Scientist: How does a small helical binder cover a surface that mixes exposed leucines with polar side chains, positive charges and an open strand edge? The target is an AbiEi antitoxin C-terminal domain-containing protein from Synechococcales.

Target sequence: MKHSAVTGSPACLPLIANHLYGPSYVSLDFALAWHGLIPEGVAEVTSVTPKPSRRLSNGLGRFTYHHLPLHYYTVGQELGQAADGLSFLIASPAKALCDRLVLSRQLAPLSRGAMRQWLLEDLRLDPDQLGLLNLAAIRACLATGYKRRQLGTLLT

Starting binder, two helices and a tail: MSELEEFLRKILKVLRKVQEILYRNLKEAKKEGDKEKAKEIYNAIYEFHDNIATPLLKAIGFDYSDEE

A model of the two together, with the target as the first chain:
């Protein structure tokens, strides 16, 4: 089993994302995969930012940055630890899910049933990981007021 | 590993350290309720990215293109 993160900086991609266009932190599908909430690997490094959205690429990969209002953006980021000991900014598991919901193409609030279907079928969240999410972190996102009705269904 | 790749890793370690210091100071300012200090640190974070981190990555060969 290969544990070395020495070659080509795959462990560095999230840290590069933090600095290629910032302030920003990794969130959305890349962060969900990083935290183990979805089973698929995610090649694109997805981030959120208070600056305008951008899609960038270079020889190392693809990097996307999705705009969020500053007052909501500042909630829920933490430090992630790559295999080589380098740290980077990333959304907590709960924040990554909240970000994914508020940035989804579905603009209207989902019903409880539609929300459950979206989480389990569209996002394919691991149900065991879903039960472990920090509800206080979700409530902190709600307290910002941004997309409150969409986020409120996560608590029901 | 080329000398450029080794230099990139050294640069990333420095950028990471600066970022950690700025965010640690921000966290402490928020904990103390010092809104003016928190604002100053946020402005420093923006400046760090705009004037130091992003230009440095571009200067050492990290070209990127917008996808449209």
């Amino acid at each position: 089993m290969k544990h070395s993160a020495v070659t080509g900086s795959p462990a560095c991609l999230p840290l590069i994302a933090n600095h290629l266009y910032g302030p920003s932190y990794v969130s959305l599908d890349f962060a969900l995969a990083w935290h183990g909430l979805i089973p698929e690997g995610v090649a694109e490094v997805t981030s959120v930012t208070p600056k305008p959205s951008r899609r960038l690429s270079n020889g190392l990969g693809r990097f996307t940055y999705h705009h969020l209002p500053l007052h909501y953006y500042t909630v829920g980021q933490e430090l992630g630890q790559a295999a080589d000991g380098l740290s980077f900014l990333i959304a907590s598991p709960a924040k990554a899910l909240c970000d994914r919901l508020v940035l989804s193409r579905q603009l209207a609030p989902l019903s409880r049933g539609a929300m459950r279907q979206w989480l389990l079928e569209d996002l394919r969240l691991d149900p065991d990981q879903l039960g472990l999410l920090n509800l206080a972190a979700i409530r902190a996102c709600l307290a910002t007021g941004y997309k409150r009705r969409q986020l409120g269904t996560l608590l029901t | 590993m080329s000398e450029l790749e080794e230099f990139l890793r050294k640069i990333l370690k420095v950028l990471r350290k600066v970022q950690e210091i700025l965010y640690r100071n921000l966290k402490e300012a928020k904990k103390e309720g010092d809104k003016e200090k928190a604002k100053e640190i946020y402005n420093a974070i923006y400046e760090f990215h705009d004037n130091i981190a992003t230009p440095l990555l571009k200067a050492i060969g990290f070209d990127y293109s917008d996808e449209e």

Colleague: It has to bury greasy patches without leaving polar groups unpartnered. All structures and binding effects here are computed from models, not measured. Each mutant is compared with the running best, and its replacements carry forward only if it does better.

Scientist: Take L12Y/E20D. Binder Leu12 rests on target Leu15 and Ile16, and Glu20 hydrogen-bonds to target Ser87.

Colleague: Predicted binding is weaker, and the model cannot place the binder reliably. Tyrosine may crowd the patch, or the shorter aspartate may fall short of the serine.

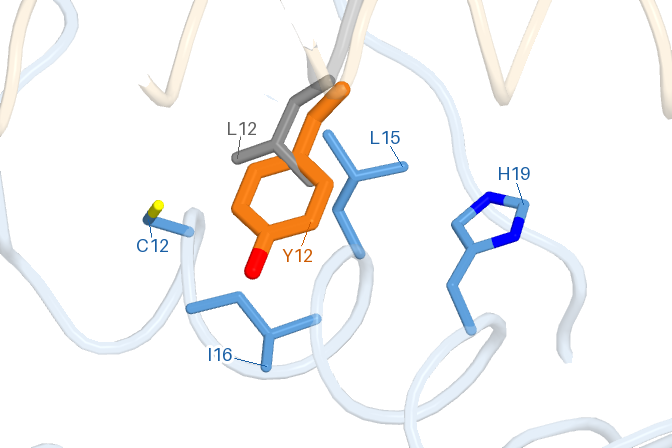
L12Y near target Leu15 and Ile16, with the old side chain gray, the new one orange and target residues blue. In every panel, a dashed line is a polar contact in that particular model; a bond that most other predictions lack is treated as absent in the text.

Scientist: What about Y64F/D66S in the tail? Tyr64 touches target Leu20 and Leu56, while Asp66 forms a salt bridge with target Arg54.

Colleague: The calculation has no real preference. Phe64 meets target Leu20 and Asn58, and Ser66 only grazes the strand. The salt bridge seems dispensable, perhaps because water competes for it.

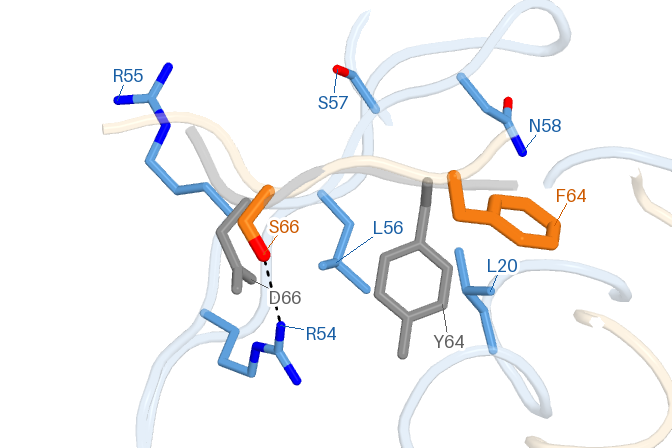
Y64F/D66S beside target Leu20 and Arg54 through Asn58.

Scientist: And Q19N/L26Y/T54I? Gln19 hydrogen-bonds to target Asn18 and touches His19 and Leu89. Leu26 has no steady partner, and Thr54 hydrogen-bonds to the target backbone at His19 and Leu20.

Colleague: This mutant outperforms in silico and becomes the running best. Tyr26 reaches target Thr74, Ile54 lies against target Leu20 and Tyr21, and Asn19 makes only faint contact. Added nonpolar burial plausibly outweighs the lost hydrogen bonds, though no replacement can be credited alone.

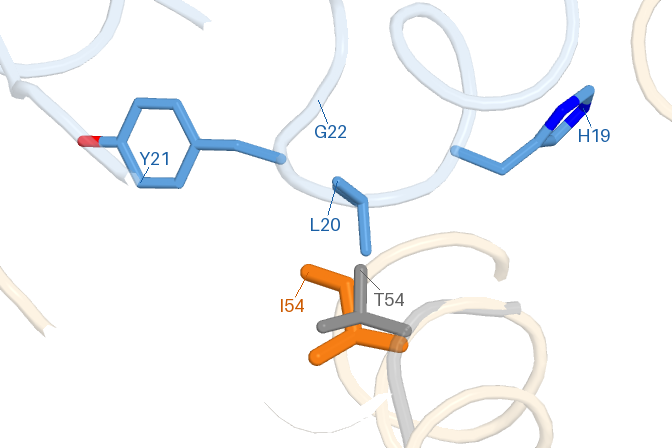
T54I beside target His19, Leu20, Tyr21 and Gly22.

Scientist: Consider L15I/Y46F/A53D/F62M. Binder Leu15 and Ala53 touch target His19, Tyr46 covers target Pro23 and Lys51, and Phe62 meets target Ile16 and Leu60.

Colleague: It is strongly disfavored by the calculation, with no dependable complex. Burying aspartate where a methyl group sat could be costly, but the other replacements may contribute.

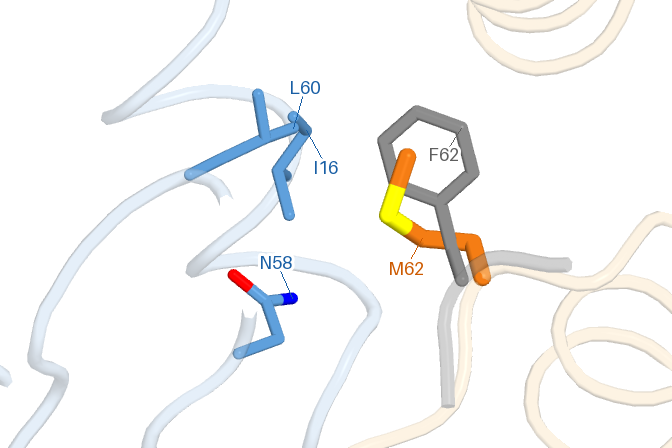
F62M near target Ile16, Asn58 and Leu60.

Scientist: How does R16A/K27W fare? Arg16 lies against target Leu15 and hydrogen-bonds to Ser87, while Lys27 just brushes target Thr74.

Colleague: Predicted binding is much stronger, so both carry forward. Trp27 spreads over target Gln77, Glu78, Leu79 and Leu89 and hydrogen-bonds to Gln77. Ala16 still touches target Leu15, and binder Lys30 gains a hydrogen bond to the backbone of target Thr74. Indole, a broad ring with a hydrogen-bond donor, probably suits this mixed patch, although removing arginine may help too.

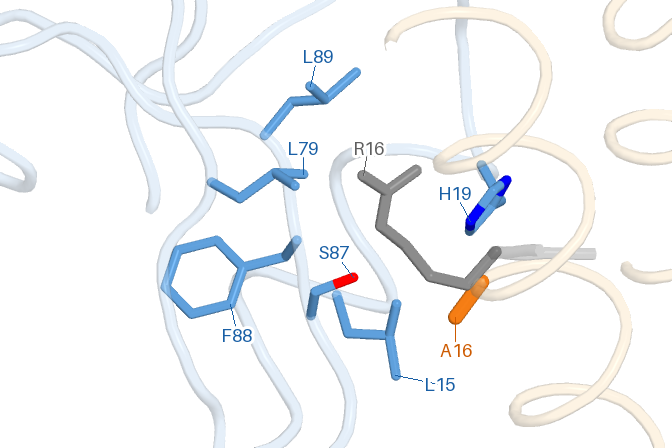
R16A near target Leu15, His19, Ser87 and Leu89.

Scientist: Then E5A/I45V/Y46R? Glu5 touches target Val6, Ile45 touches target Pro23, and Tyr46 covers target Pro23 and Lys51.

Colleague: It performs about equally in silico. Ala5 loses contact and Val45 nearly does. Arg46 keeps both partners, so its long, flat-ended side chain may stand in for the ring despite the nearby positive charge.

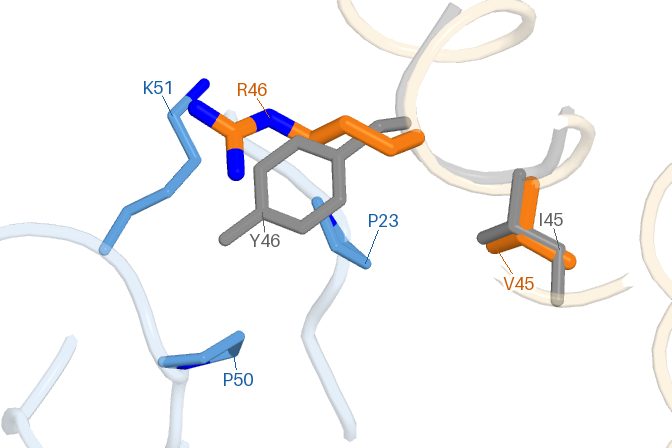
Y46R/I45V beside target Pro23, Pro50 and Lys51.

Scientist: What happens with Y46I/F48Q? Tyr46 has those same partners, and Phe48 leans on target His19.

Colleague: That mutant underperforms in silico. Ile46 keeps target Pro23 but misses Lys51, and Gln48 hardly reaches target His19. Binder Ile45 and Ala53 lose contacts too, so thinner coverage by the second helix is a likely cause.

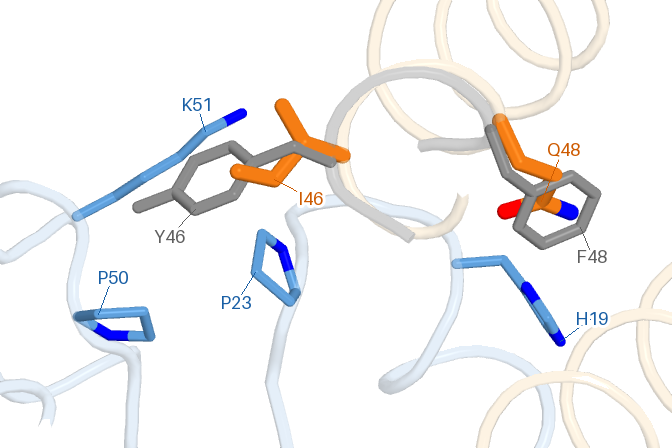
Y46I/F48Q near target His19, Pro23 and Lys51.

Scientist: Now L12M/E20P/D66L. Leu12 here touches target Thr7 and Ile16, Glu20 lies on target Leu79 and bonds to Ser87, and Asp66 pairs with target Arg54.

Colleague: The calculation disfavors it. Met12 meets target Leu15 and Ile16, Pro20 keeps only Leu79, and Leu66 finds Leu56. Binder Trp27 and Lys30 lose their hydrogen bonds. Proline lacks the backbone NH that a helix needs, so it may distort this stretch.

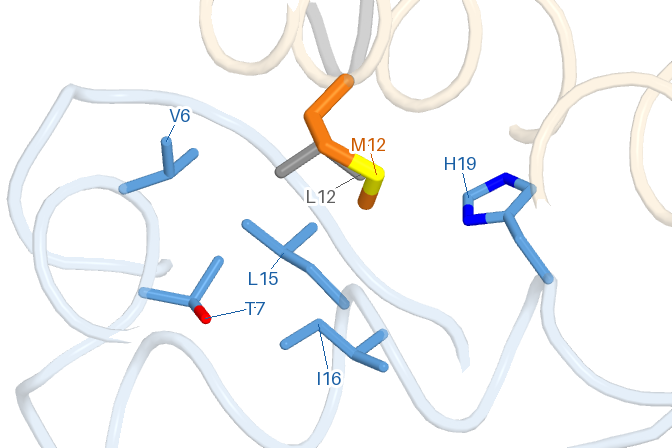
L12M near target Thr7, Leu15 and Ile16.

Scientist: And Y64F/D66N, where Tyr64 now contacts target Leu56 and Asp66 has its salt bridge?

Colleague: Predicted binding is essentially unchanged. Phe64 keeps target Leu56, while Asn66 skims the strand. Again, neither the hydroxyl nor the charge looks essential.

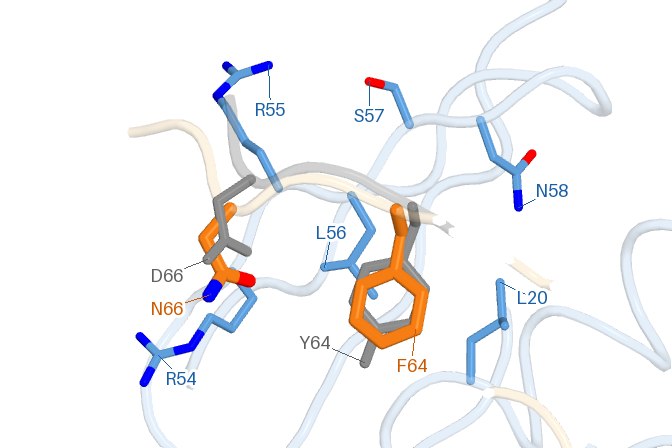
Y64F/D66N beside target Leu20 and Arg54 through Asn58.

Scientist: Take E20A/F48L/I54A/D66P. The old residues contact target Leu79 and Ser87, His19, Tyr21, and Arg54, respectively.

Colleague: It underperforms badly in silico. Ala20 keeps target Leu79 without the serine bond, Leu48 loses steady contact, and Ala54 and Pro66 only graze the target. Shrinking several side chains probably leaves gaps, especially around target His19 and Tyr21.

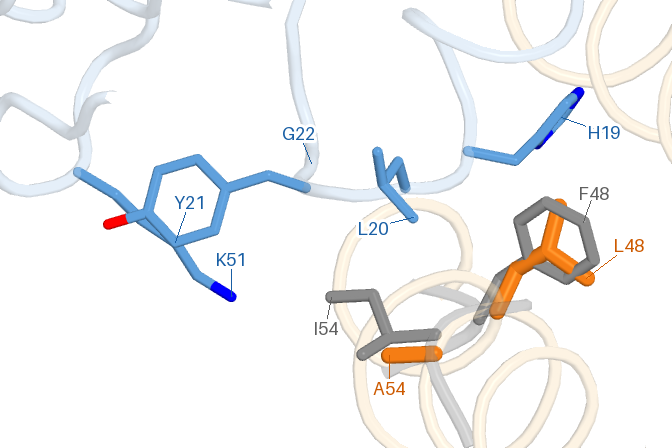
I54A/F48L near target His19, Leu20 and Tyr21.

Scientist: What of L15K/Y46W? Binder Leu15 sits against target His19, and Tyr46 against target Pro23 and Lys51.

Colleague: Here predicted binding is much weaker. Lys15 still touches target His19, and Trp46 even adds Pro50. However, binder Leu12 and Phe48 lose contacts, and Trp27 loses its hydrogen bond. A charge in nonpolar surroundings or an oversized ring may be shifting the helices.

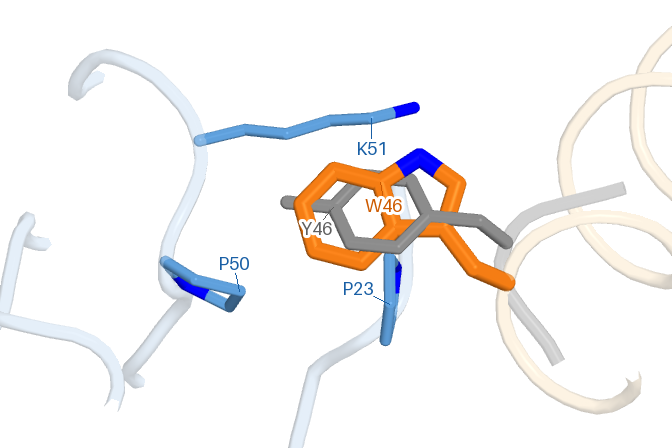
Y46W beside target Pro23, Pro50 and Lys51.

Scientist: Next, E5M/L15A/A16L/E20R. Glu5 touches target Val6, binder Leu15 touches target His19, Ala16 touches target Leu15, and Glu20 meets target Leu79 and Ser87.

Colleague: The calculation heavily disfavors it and gives no trustworthy placement. A cavity at 15, branching at 16 or charge reversal at 20 could each upset the first helix.

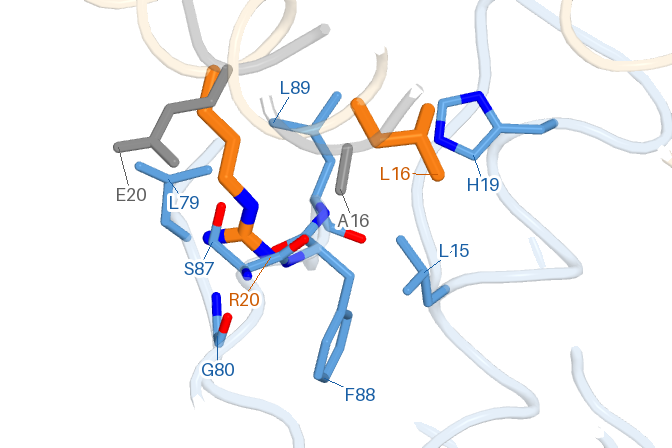
A16L/E20R near target Leu15, Leu79 and Ser87, with the mutant laid onto the earlier design's pose.

Scientist: How about K13R/S65K/E67L/E68N? Lys13 touches target Leu86, and Ser65 pairs with the backbone of target Ser57. Glu67 pairs with the backbone of target Arg55, hydrogen-bonds to Ser57 and forms a salt bridge with Arg62. Glu68 has no steady partner.

Colleague: It is favored by the calculation and becomes the running best. Arg13 keeps target Leu86, and the backbone pairing survives. Leu67 lies against target Arg55 and Ser57, Asn68 brushes Arg55, and binder Asp66 gains contact with target Leu56. Closer packing along the strand may repay the lost salt bridge, though the contributions cannot be separated.

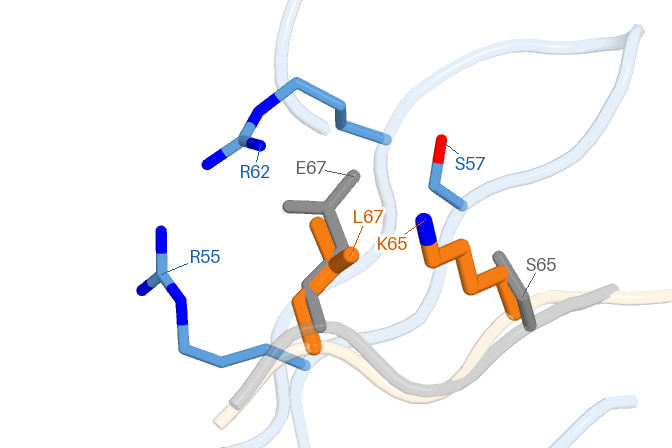
E67L/S65K beside target Arg55, Ser57 and Arg62.

Scientist: And L4K/D63N? Leu4 has no lasting contact, and Asp63 only skims target Ser57 and Asn58.

Colleague: Predicted binding hardly moves. The new residues stay just as uninvolved, which probably explains it, although binder Phe62 slips off target Thr7.

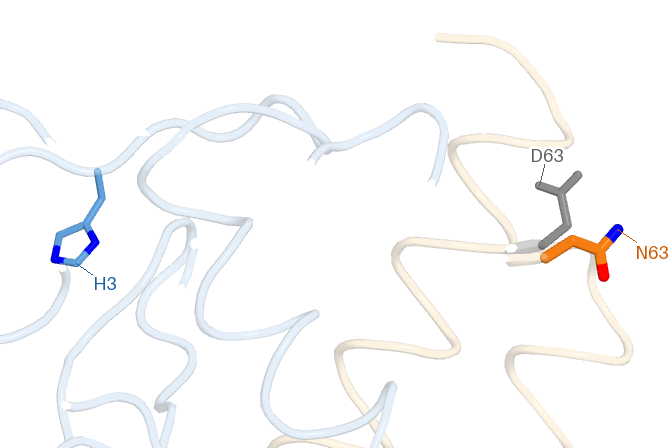
D63N with target His3.

Scientist: Consider A16L/A53K. Ala16 faces target Leu15, and Ala53 faces target His19.

Colleague: This one falls far behind in silico, without a reliable complex. Either larger side chain might prevent close approach. Size alone is an incomplete explanation at 16, since the starting binder accommodates a flexible arginine there.

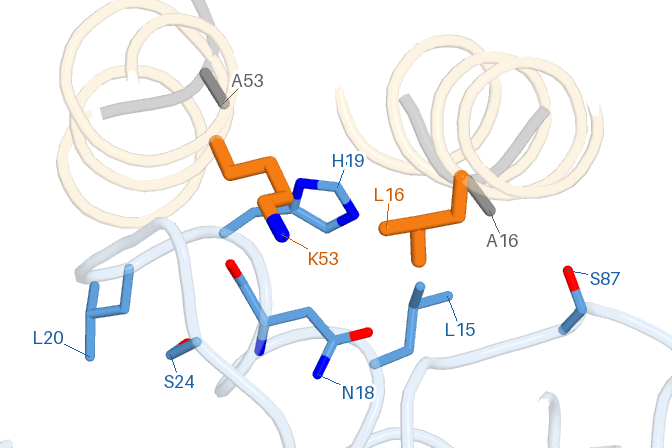
A16L/A53K near target Leu15, Asn18 and His19, with the mutant laid onto the earlier design's pose.

Scientist: What about L15M/L67H? Binder Leu15 touches target His19, while Leu67 lies along target Arg55 and Ser57, pairing with the Arg55 backbone.

Colleague: It is neither favored nor disfavored. Met15 keeps target His19 and adds a hydrogen bond through its backbone. His67 preserves the strand pairing, touches target Leu56 and hydrogen-bonds to Ser57. Both appear to cover the old residues' roles.

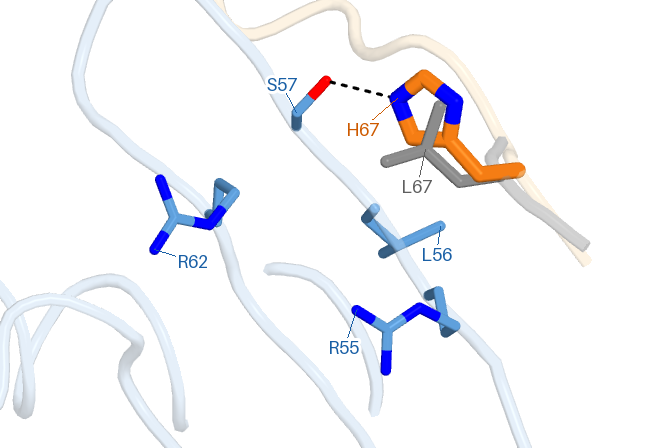
L67H beside target Arg55, Leu56, Ser57 and Arg62.

Scientist: Then E20M/L57N/D63Q/Y64F? Glu20 meets target Leu79 and Ser87, Leu57 covers target His19 and Leu20, Asp63 skims target Ser57 and Asn58, and Tyr64 touches target Leu20 and Leu56.

Colleague: Predicted binding is far weaker. Met20 keeps target Leu79 but loses the serine bond, and Asn57 touches target Leu20 and bonds to the His19 backbone. Gln63 stays marginal, Phe64 disengages, and Trp27 loses its hydrogen bond. Since Y64F is tolerated in other mutants, suspicion falls on the lost polar partner at 20 and nonpolar cover at 57.

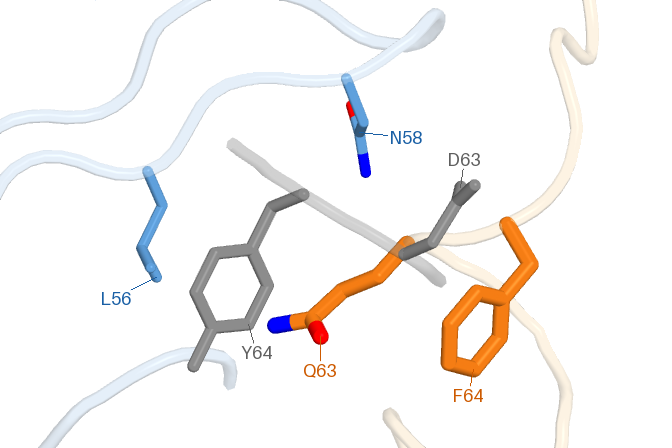
Y64F/D63Q near target Leu56 and Asn58, with the old binder laid onto the new pose.

Scientist: And Y42M/F62L? Tyr42 touches target Leu70 and Tyr73, and Phe62 touches target Thr7, Ile16 and Leu60.

Colleague: The mutant outperforms in silico, and both replacements are kept. Met42 retains only target Leu70, and Leu62 only target Leu60. The contacts do not explain the gain.

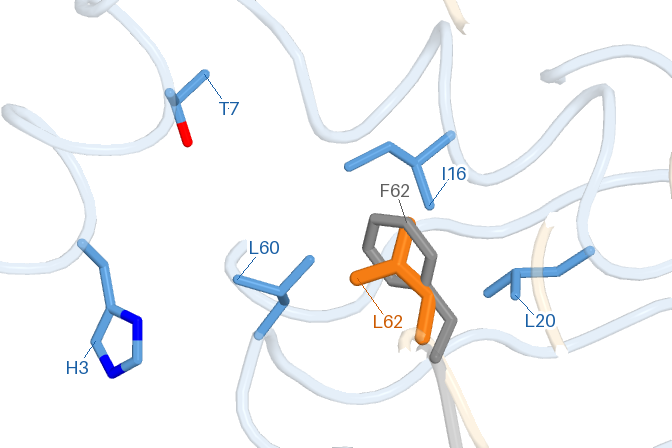
F62L near target Thr7, Ile16, Leu20 and Leu60.

Scientist: Which design is best overall?

Colleague: That last one, with far stronger predicted binding than the start and a confidently modelled interface. It combines Q19N/L26Y/T54I, R16A/K27W, K13R/S65K/E67L/E68N and Y42M/F62L.

Final binder: MSELEEFLRKILRVLAKVNEILYRNYWEAKKEGDKEKAKEIMNAIYEFHDNIAIPLLKAIGLDYKDLN

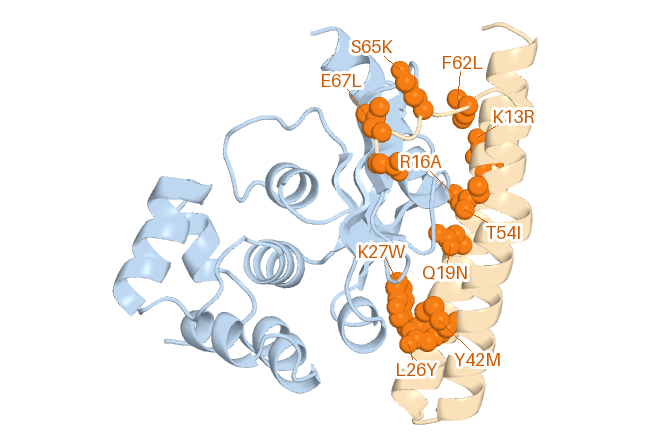
The whole final complex, with the target pale blue, the binder pale orange and side chains that differ from the start as orange spheres.

Scientist: So what does this target want from a binder?

Colleague: The predictions favor mostly nonpolar cover over target His19 through Pro23. That means leucine or methionine at binder position 15, Phe48, a small Ala53, Ile54 and Leu57, with tyrosine or arginine at 46 reaching target Lys51. On the first helix, they favor Ala16, Glu20 bonding to target Ser87, Tyr26 on target Thr74, and Trp27 across target Gln77, Leu79 and Leu89. Met42 and Leu62 suit the outlying target leucines. Tail positions 65 and 67 keep their backbone pairing with the target strand through varied side chains, while the tail's salt bridges appear optional.

The calculation disfavors mutants with a charge at 15 or 53, leucine at 16, less nonpolar bulk at 48, 54 or 57, or any tested substitute for Glu20. Because those replacements all come in combination, each preference remains an inference.